# Recognition of a charged surface on a Pseudomonas DUF3757 protein

A surface rich in charged side chains poses a chemical problem: water already solvates it well, and a binder must compensate for the water it displaces. The site on this target, a DUF3757 domain-containing protein from Pseudomonas, mixed acidic and basic groups across strands and loops, so a side chain attracted by one could be repelled by its neighbour.

Target sequence: MQNRLATSLAVLTLALAGQAWAETPVLTATCPRAGDINQHPGSEGYTYDAKGPGGSQWTGENPETGIEYKVAFVSASYKASTQAVICDYEGDGDAGIRLTLKAVQDWKPSQDTDWKDGFCKSGETSRCGFSYSALITTQ

Starting minibinder, 67 residues: SREEIEARARELLRDFAQDLQQRLEADGIPVFIPPGDFEASERVAMRRPPYRRLFRQFLFELRRVLQ

Computed backbone of the complex, before any changes:
Amino acid sequence: MQNRLATSLAVLTLALAGQAWAETPVLTATCPRAGDINQHPGSEGYTYDAKGPGGSQWTGENPETGIEYKVAFVSASYKASTQAVICDYEGDGDAGIRLTLKAVQDWKPSQDTDWKDGFCKSGETSRCGFSYSALITTQ
Amino acid sequence: SREEIEARARELLRDFAQDLQQRLEADGIPVFIPPGDFEASERVAMRRPPYRRLFRQFLFELRRVLQ
Repeated sequence: MQNRLATSLAVLTLALAGQAWAETPVLTATCPRAGDINQHPGSEGYTYDAKGPGGSQWTGENPETGIEYKVAFVSASYKASTQAVICDYEGDGDAGIRLTLKAVQDWKPSQDTDWKDGFCKSGETSRCGFSYSALITTQ
Repeated sequence: SREEIEARARELLRDFAQDLQQRLEADGIPVFIPPGDFEASERVAMRRPPYRRLFRQFLFELRRVLQ
């Protein structure tokens, strides 16, 4: 009787300690793949969007007209001043797309990524993954 | 207000200079761009197509702030 209760308390204690470390869930995301970007005609060029985490949306505008939709991912950036993640894509010549995800709270680089000082240069979006706690506009 | 617009514009210029320097460093081209120096930022950015695109995007964003 007593040994079973003591064993149960020890297991419960270890479980509580482990759960305390895991009680702060961390959400993760990457920049969209180039093939998942939608292009739309706009008033002065093109607008772009892609699905973001939790029903959010990556958005962008390119003032250049006639730009072909053939780009590849090249870098991601985090701007603490605006709480935004920025994804850059490049094509031939001056072709390019810039997408933004706004209101990213508690941004951190994911482990085993190419992030350095808020900048991640890579051709693969998986190398520029990040974590965050929520997508919340402060106003 | 005019003060908020000017602060946003200065912030955009500083952010652009940082972006350009980080991108150039990652490309193996270390450079110092004085913060707040529009002409220095432009001169450096116009050297190659990827940097020119960043500059044009920055100008687009700046114009929206100043309107």

All structures and changes in binding described here were computed, not measured. A script chose the edits, and each variant was built on the running best and compared with it. Residues belong to the binder unless identified as the target's.

## 1. Positions 53 and 64

Tryptophan in place of Arg53 and lysine in place of Arg64, both in helix 3, were predicted to boost binding greatly. The starting design had no reliable placement on the target. Now Trp53 lay against target Asp88, Glu90, Gly96, Ile97 and Arg98 and hydrogen-bonded to that glutamate, while Lys64 formed a salt bridge with target Glu61. An indole plausibly suited this patch because it can cover the flat surface over a glycine and still donate a hydrogen bond. Neither edit was tested alone, and both were carried forward.

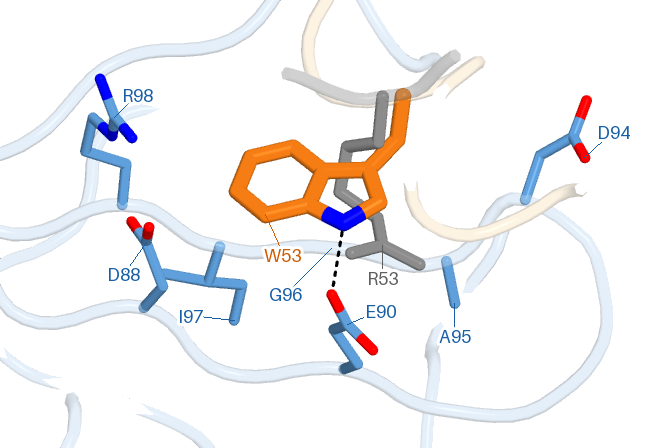
Tryptophan (orange, new) in place of Arg53 (gray, old), with target residues (blue) including Asp88, Glu90, Gly96 and Arg98. Only one of the repeated predictions is pictured each time, with dashes for its possible hydrogen bonds; the description keeps to bonds found in a majority of the models.

## 2. Positions 48 and 57

With tyrosine in place of both loop residue Arg48 and helix 3 residue Gln57, predicted affinity rose. Position 48 made no lasting contact either way. Position 57 traded a hydrogen bond to the backbone of target Glu61 for packing against target Asn62 and Arg98. The ring's broader surface may have offset losses elsewhere, including the salt bridge from Arg52 to target Asp94. This became the running best.

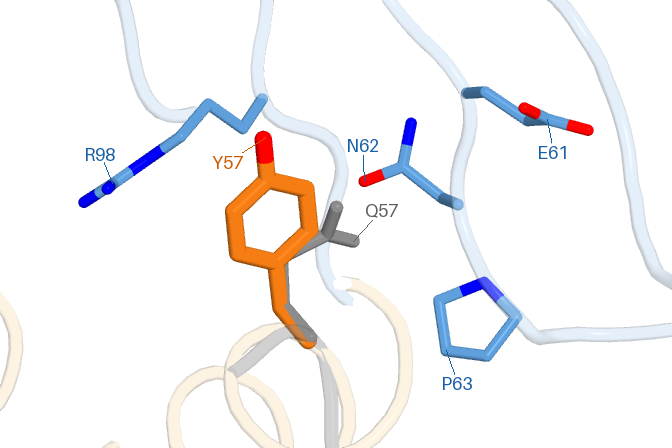
Tyrosine in place of Gln57, with target Glu61, Asn62, Pro63 and Arg98.

## 3. Positions 22, 27 and 53

Tyrosine in place of both Gln22 and Asp27 in helix 1, with aspartate in place of Trp53, had a strongly negative predicted effect. No dependable complex emerged. Gln22 had rested on target Phe119, and Asp27 had paired with target Lys121. A likely cause was exchanging the indole for a carboxylate beside target Asp88 and Glu90, although all three edits could have contributed.

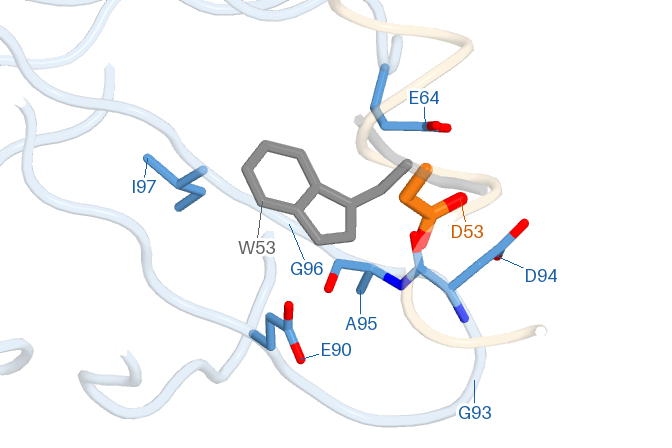
Aspartate in place of Trp53, overlaid on the earlier pose, with target Glu90, Asp94 and Gly96.

## 4. Positions 11, 53 and 63

Glutamine in place of Glu11, histidine in place of Trp53 and lysine in place of Arg63 were predicted to diminish binding sharply. The binder's position became uncertain. Glu11 in helix 1 had only grazed target Thr82, whereas Arg63 in helix 3 had paired with target Glu44. Lysine preserved that charge, so suspicion fell on histidine, perhaps too small to cover the tryptophan's patch.

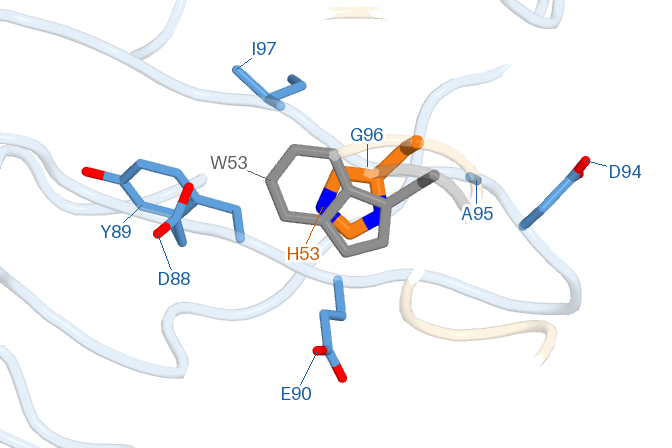
Histidine in place of Trp53, with target Asp88, Glu90 and Gly96.

## 5. Positions 22, 57 and 61

This variant carried arginine in place of Gln22, glutamine in place of Tyr57 and aspartate in place of Glu61, and predicted affinity rose. Arg22 still lay on target Phe119 but also hydrogen-bonded to the backbone of target Asp117, as a long chain with a polar tip can. The restored Gln57 regained its backbone bond to target Glu61 while touching target Arg98, so a ring there appeared dispensable. The binder's Asp61, in helix 3, made no persistent contact. All three edits were kept.

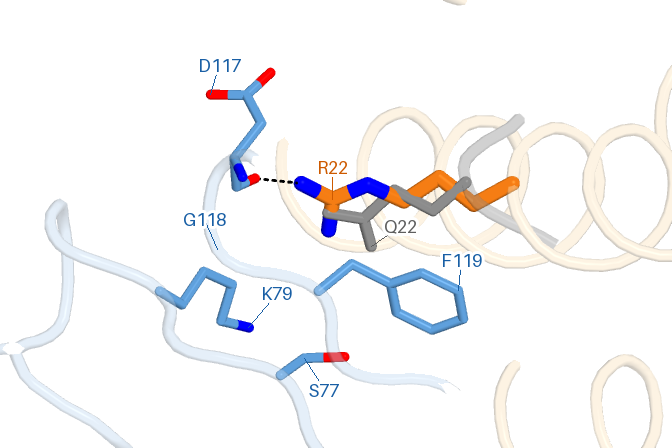
Arginine in place of Gln22, with target Lys79, Asp117 and Phe119.

## 6. Positions 27, 57 and 60

With glutamate in place of Asp27, asparagine in place of Gln57 and tryptophan in place of Phe60, predicted affinity fell steeply. The variant could not be placed reliably. Phe60 in helix 3 had fitted against target Glu44, Glu61, Asn62 and Pro63. Tryptophan may have been too bulky there, or asparagine too short to reach the target backbone.

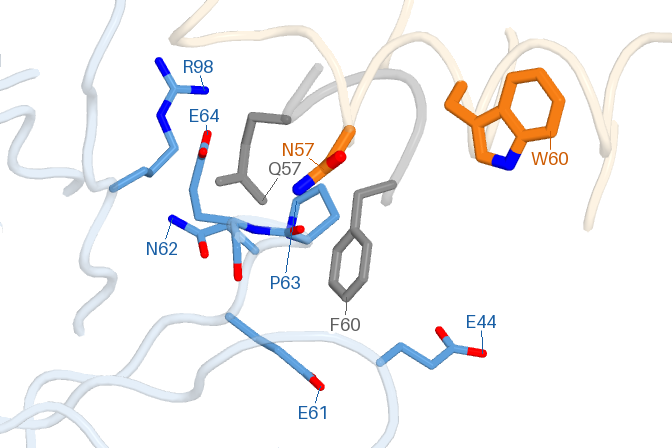
Tryptophan in place of Phe60 and asparagine in place of Gln57, overlaid on the earlier pose, with target Glu61, Asn62 and Pro63.

## 7. Positions 11, 27 and 64

Arginine in place of Glu11, serine in place of Asp27 and asparagine in place of Lys64 were predicted to diminish binding greatly. Position 11 lost a hydrogen bond to target Ser81, and the two short, neutral side chains gave up salt bridges to target Lys121 and Glu61. Phe60 also lost contact with target Glu44. These losses may have added up, but their shares could not be separated.

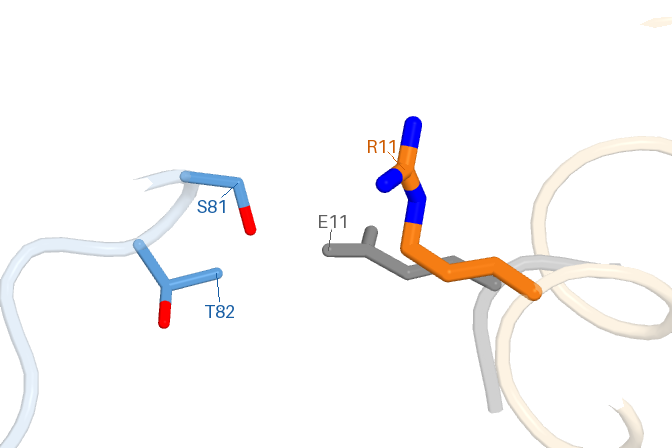
Arginine in place of Glu11, with target Ser81 and Thr82.

## 8. Positions 19, 56 and 64

For proline in place of Asp19, alanine in place of Arg56 and isoleucine in place of Lys64, the predicted effect was strongly negative. No convincing arrangement remained. All three had formed salt bridges: Asp19 with target Arg98, Arg56 with target Glu64 and Asp94, and Lys64 with target Glu61. Proline, lacking a backbone NH, may also have disrupted helix 1.

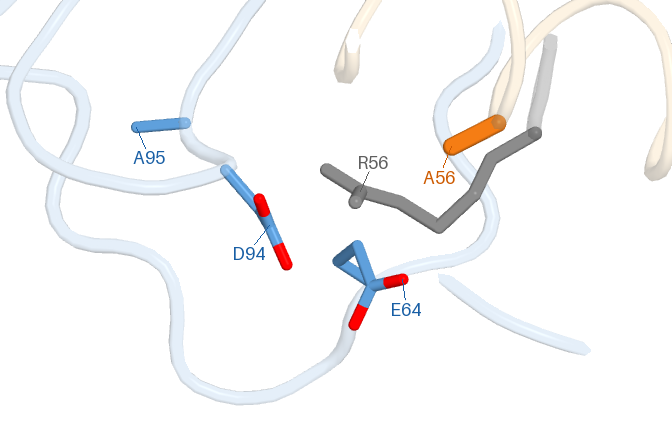
Alanine in place of Arg56, with target Glu64, Asp94 and Ala95.

## 9. Positions 41 and 60

With alanine in place of Ser41 and histidine in place of Phe60, predicted affinity fell sharply. Position 41, in helix 2, had no regular target partner before or after. His60 gained a hydrogen bond to target Glu61 but no longer packed against target Glu44 or Asn62. The new bond probably did not repay the loss of the larger, less polar ring.

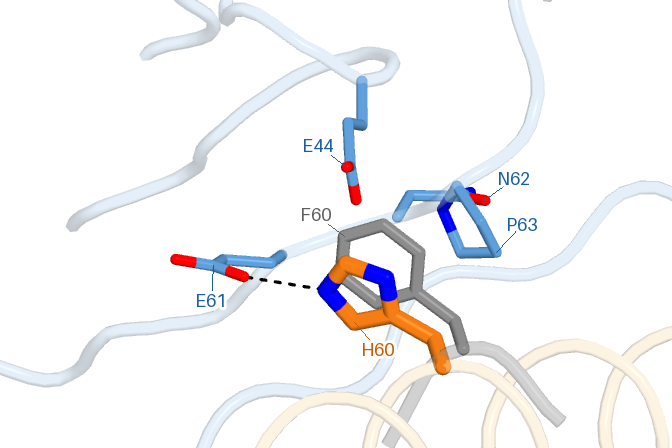
Histidine in place of Phe60, with target Glu44, Glu61, Asn62 and Pro63.

## 10. Positions 15 and 56

Alanine in place of Asp15 and glycine in place of Arg56 had a large negative predicted effect. The complex was left ill-defined. Asp15 in helix 1 had paired with target Lys79, and Arg56 had engaged both acidic side chains and backbone in the target's loops. Removing these complementary charges was the likely cost, and glycine may also have loosened helix 3.

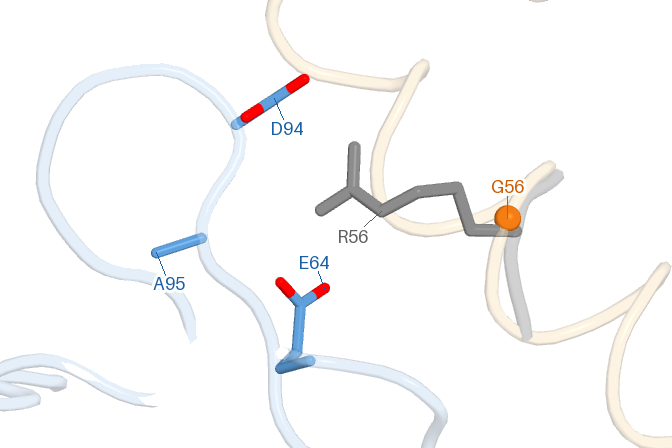
Glycine in place of Arg56, overlaid on the earlier pose, with target Glu64 and Asp94.

## 11. Positions 27 and 52

Glutamate in place of Asp27 and lysine in place of Arg52, in helix 3, were predicted to diminish binding greatly. Both kept their contacts, with target Lys121 and Asp94 respectively. Asp19 came near the like-charged target Asp88, but the contacts did not readily explain so large a change.

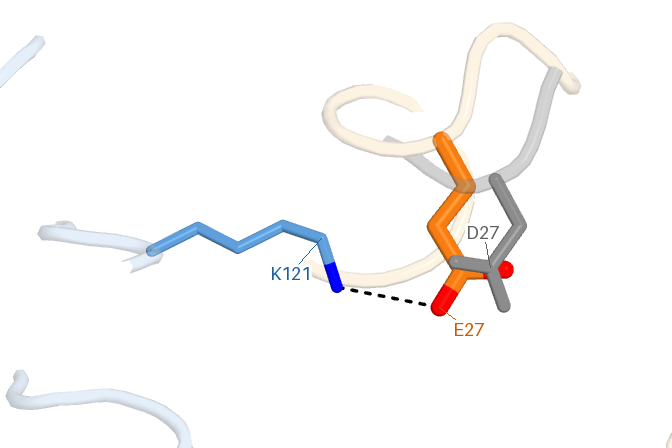
Glutamate in place of Asp27, with target Lys121.

## 12. Positions 8, 23 and 27

Alanine in place of both Arg8 and Arg23, with asparagine in place of Asp27, all in helix 1, was predicted to boost binding. Position 8 had no consistent contact. Arg23 had bonded to target Ser75, Asp88 and Glu90, but sat close to the positive target Arg98; alanine removed attraction and repulsion together. Asn27 only brushed target Lys121, and Gln18 gained a hydrogen bond to target Lys79. The lost salt bridges may have been worth little after repulsion and desolvation. This variant became the running best.

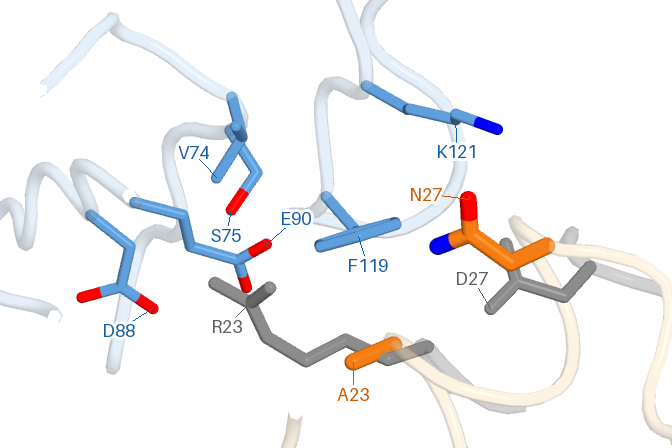
Alanine in place of Arg23 and asparagine in place of Asp27, with target Ser75, Asp88, Glu90 and Lys121.

## 13. Positions 22 and 60

With histidine in place of both Arg22 and Phe60, predicted affinity fell. His22 stayed on target Phe119 and shed the like-charge approach to target Lys79, but lost the bond to target Asp117. His60 again packed less widely than phenylalanine, and Lys64 lost a salt bridge to target Glu44. This second decline with His60 suggested a preference for the phenyl ring.

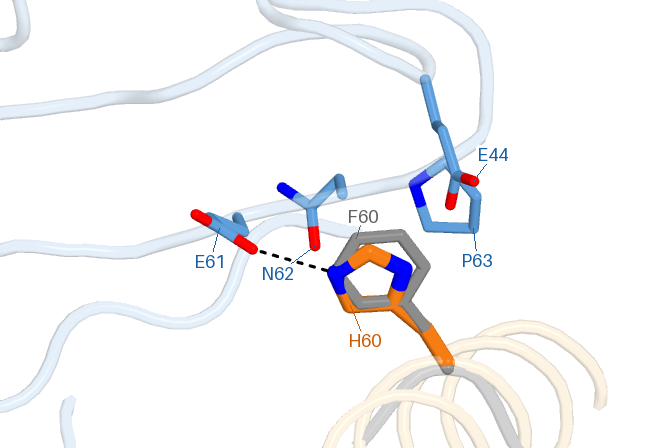
Histidine in place of Phe60, beside target Glu44, Glu61, Asn62 and Pro63.

## 14. Positions 27 and 54

Leucine in place of Asn27 and glutamate in place of Leu54 had a strongly negative predicted effect. No trustworthy binding mode was found, although both original residues had touched the target only lightly. Leu54 in helix 3 had bordered target Asp88 and Arg98, and a carboxylate there may have repelled the former or disturbed the binder's own packing.

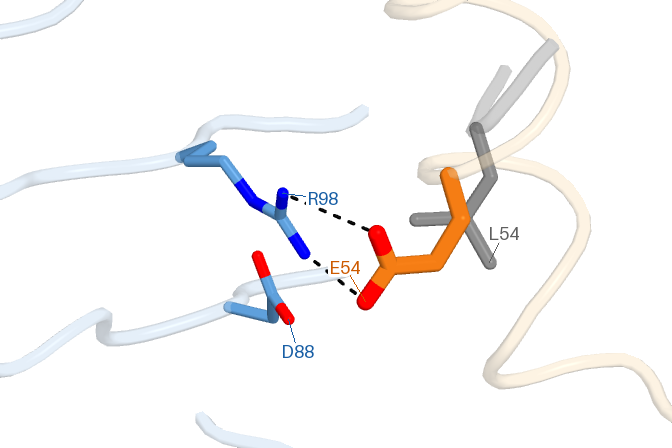
Glutamate in place of Leu54, with target Asp88 and Arg98.

## 15. Positions 15, 22 and 26

Helix 1 received glutamate in place of Asp15, leucine in place of Arg22 and valine in place of Ala26, and predicted affinity fell steeply. Placement became doubtful. Asp15 had leaned on target Lys79, and Ala26 on target Phe119 and Lys121. Branched valine may have crowded this close approach, while leucine could not reproduce arginine's hydrogen bond.

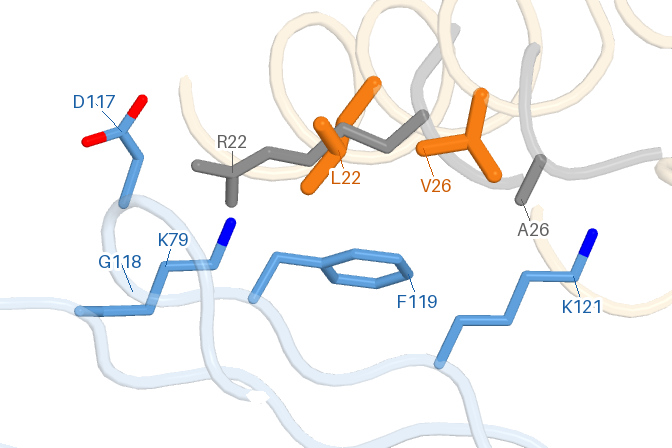
Leucine in place of Arg22 and valine in place of Ala26, with target Asp117, Phe119 and Lys121.

## 16. Positions 18, 26 and 57

Histidine in place of Gln18, phenylalanine in place of Ala26 and methionine in place of Gln57 were predicted to diminish binding severely. The interface was unresolved. The glutamines had hydrogen-bonded to target Lys79 and Glu61, and the backbone of Ala26 to target Lys121. A large ring at 26 may have held helix 1 away, and methionine offered no side-chain donor.

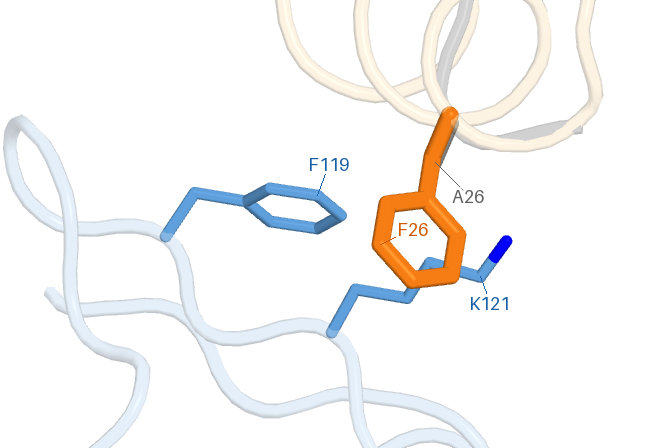
Phenylalanine in place of Ala26, overlaid on the earlier pose, with target Phe119 and Lys121.

## 17. Positions 49, 51 and 64

With glycine in place of Pro49, aspartate in place of Tyr51 and asparagine in place of Lys64, predicted affinity fell greatly. The binder had no clear orientation. The two loop residues had merely skimmed target Asp94 and Glu90, whereas Lys64 had bridged target Glu44 and Glu61. Losing that cation, loosening the loop and adding an acid near acids were all possible causes.

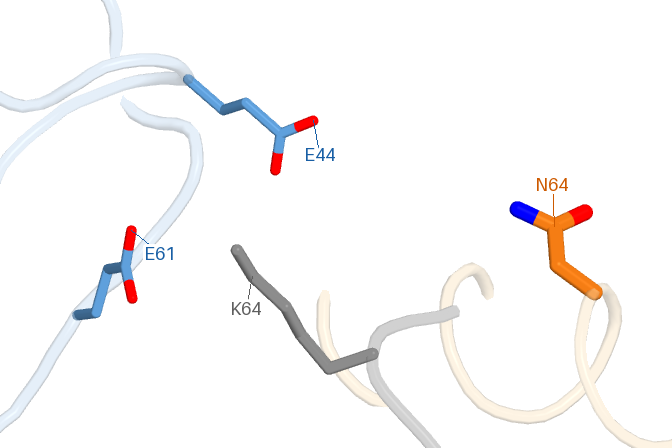
Asparagine in place of Lys64, overlaid on the earlier pose, with target Glu44 and Glu61.

## 18. Positions 18, 26 and 60

For glutamate in place of Gln18, tryptophan in place of Ala26 and arginine in place of Phe60, the predicted effect was strongly negative. No credible complex resulted. Arginine complemented the nearby target Glu44 and Glu61 in charge but may have packed less well than phenylalanine. Bulk at 26 was an equally plausible cause.

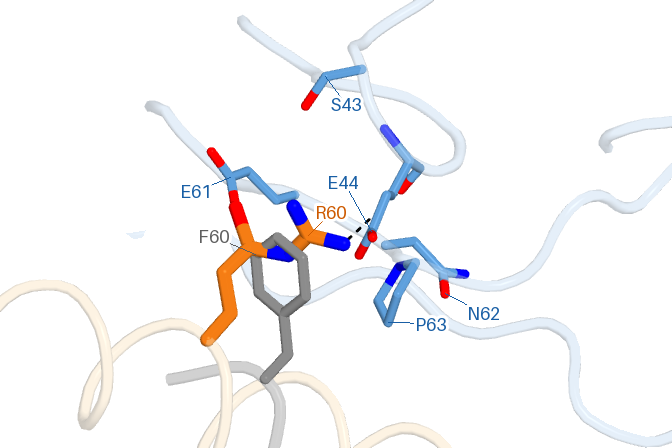
Arginine in place of Phe60, with target Glu44, Glu61 and Pro63.

## 19. Positions 18 and 60

Phenylalanine in place of Gln18 and glutamine in place of Phe60 were predicted to diminish binding greatly. The geometry was again uncertain. Position 18 lost the amide that had bonded to target Lys79, and position 60 the ring that had lain against target Pro63 and its neighbours. Either loss could have mattered.

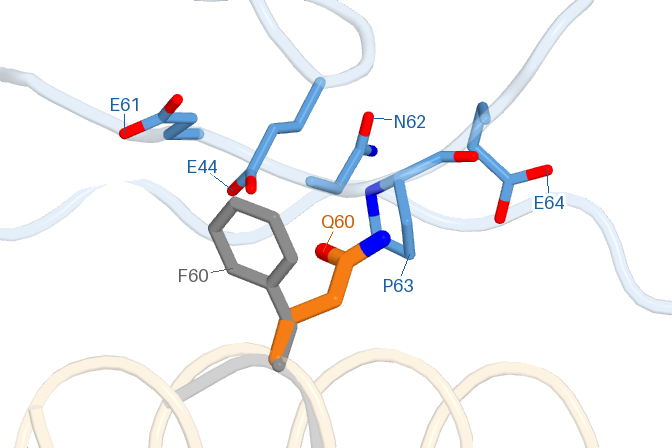
Glutamine in place of Phe60, with target Glu44, Glu61, Asn62 and Pro63.

## The resulting design

Variant 12 was the best overall, with a confidently modelled interface and predicted binding far above that of the start. It differed by Ala8, Arg22, Ala23, Asn27, Tyr48, Trp53, Asp61 and Lys64.

Final sequence: SREEIEAAARELLRDFAQDLQRALEANGIPVFIPPGDFEASERVAMRYPPYRWLFRQFLFDLRKVLQ

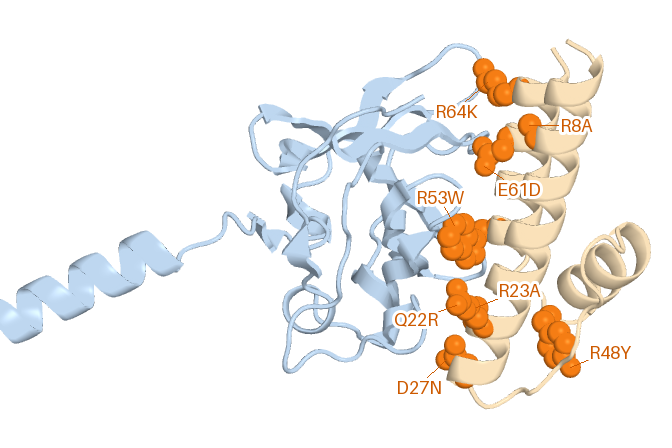
The final complex, with the target pale blue, the binder pale orange and side chains that differ from the start as orange spheres.

## What this target wants from a binder

Because edits always came in groups, preferences at single positions remain inferences. On helix 3, the predictions favored two aromatic anchors: tryptophan at 53, over target Gly96 and bonded to target Glu90, and phenylalanine at 60, against target Glu61 to Pro63. Around them they favored cations at 56, 63 and 64, facing target Glu64, Asp94, Glu44 and Glu61. Position 57 accepted glutamine or tyrosine.

On helix 1, the predictions favored acidic or amide groups at 15, 18 and 19, near target Lys79 and Arg98, with arginine at 22 and a small residue at 26 against target Phe119. Salt bridges from 23 and 27 appeared dispensable.

The predictions argued against replacing either anchor, even with another ring, and against neutralizing 56 or 64, enlarging 26, putting an acid at 51, 53 or 54, or placing proline or glycine within the contacting helices.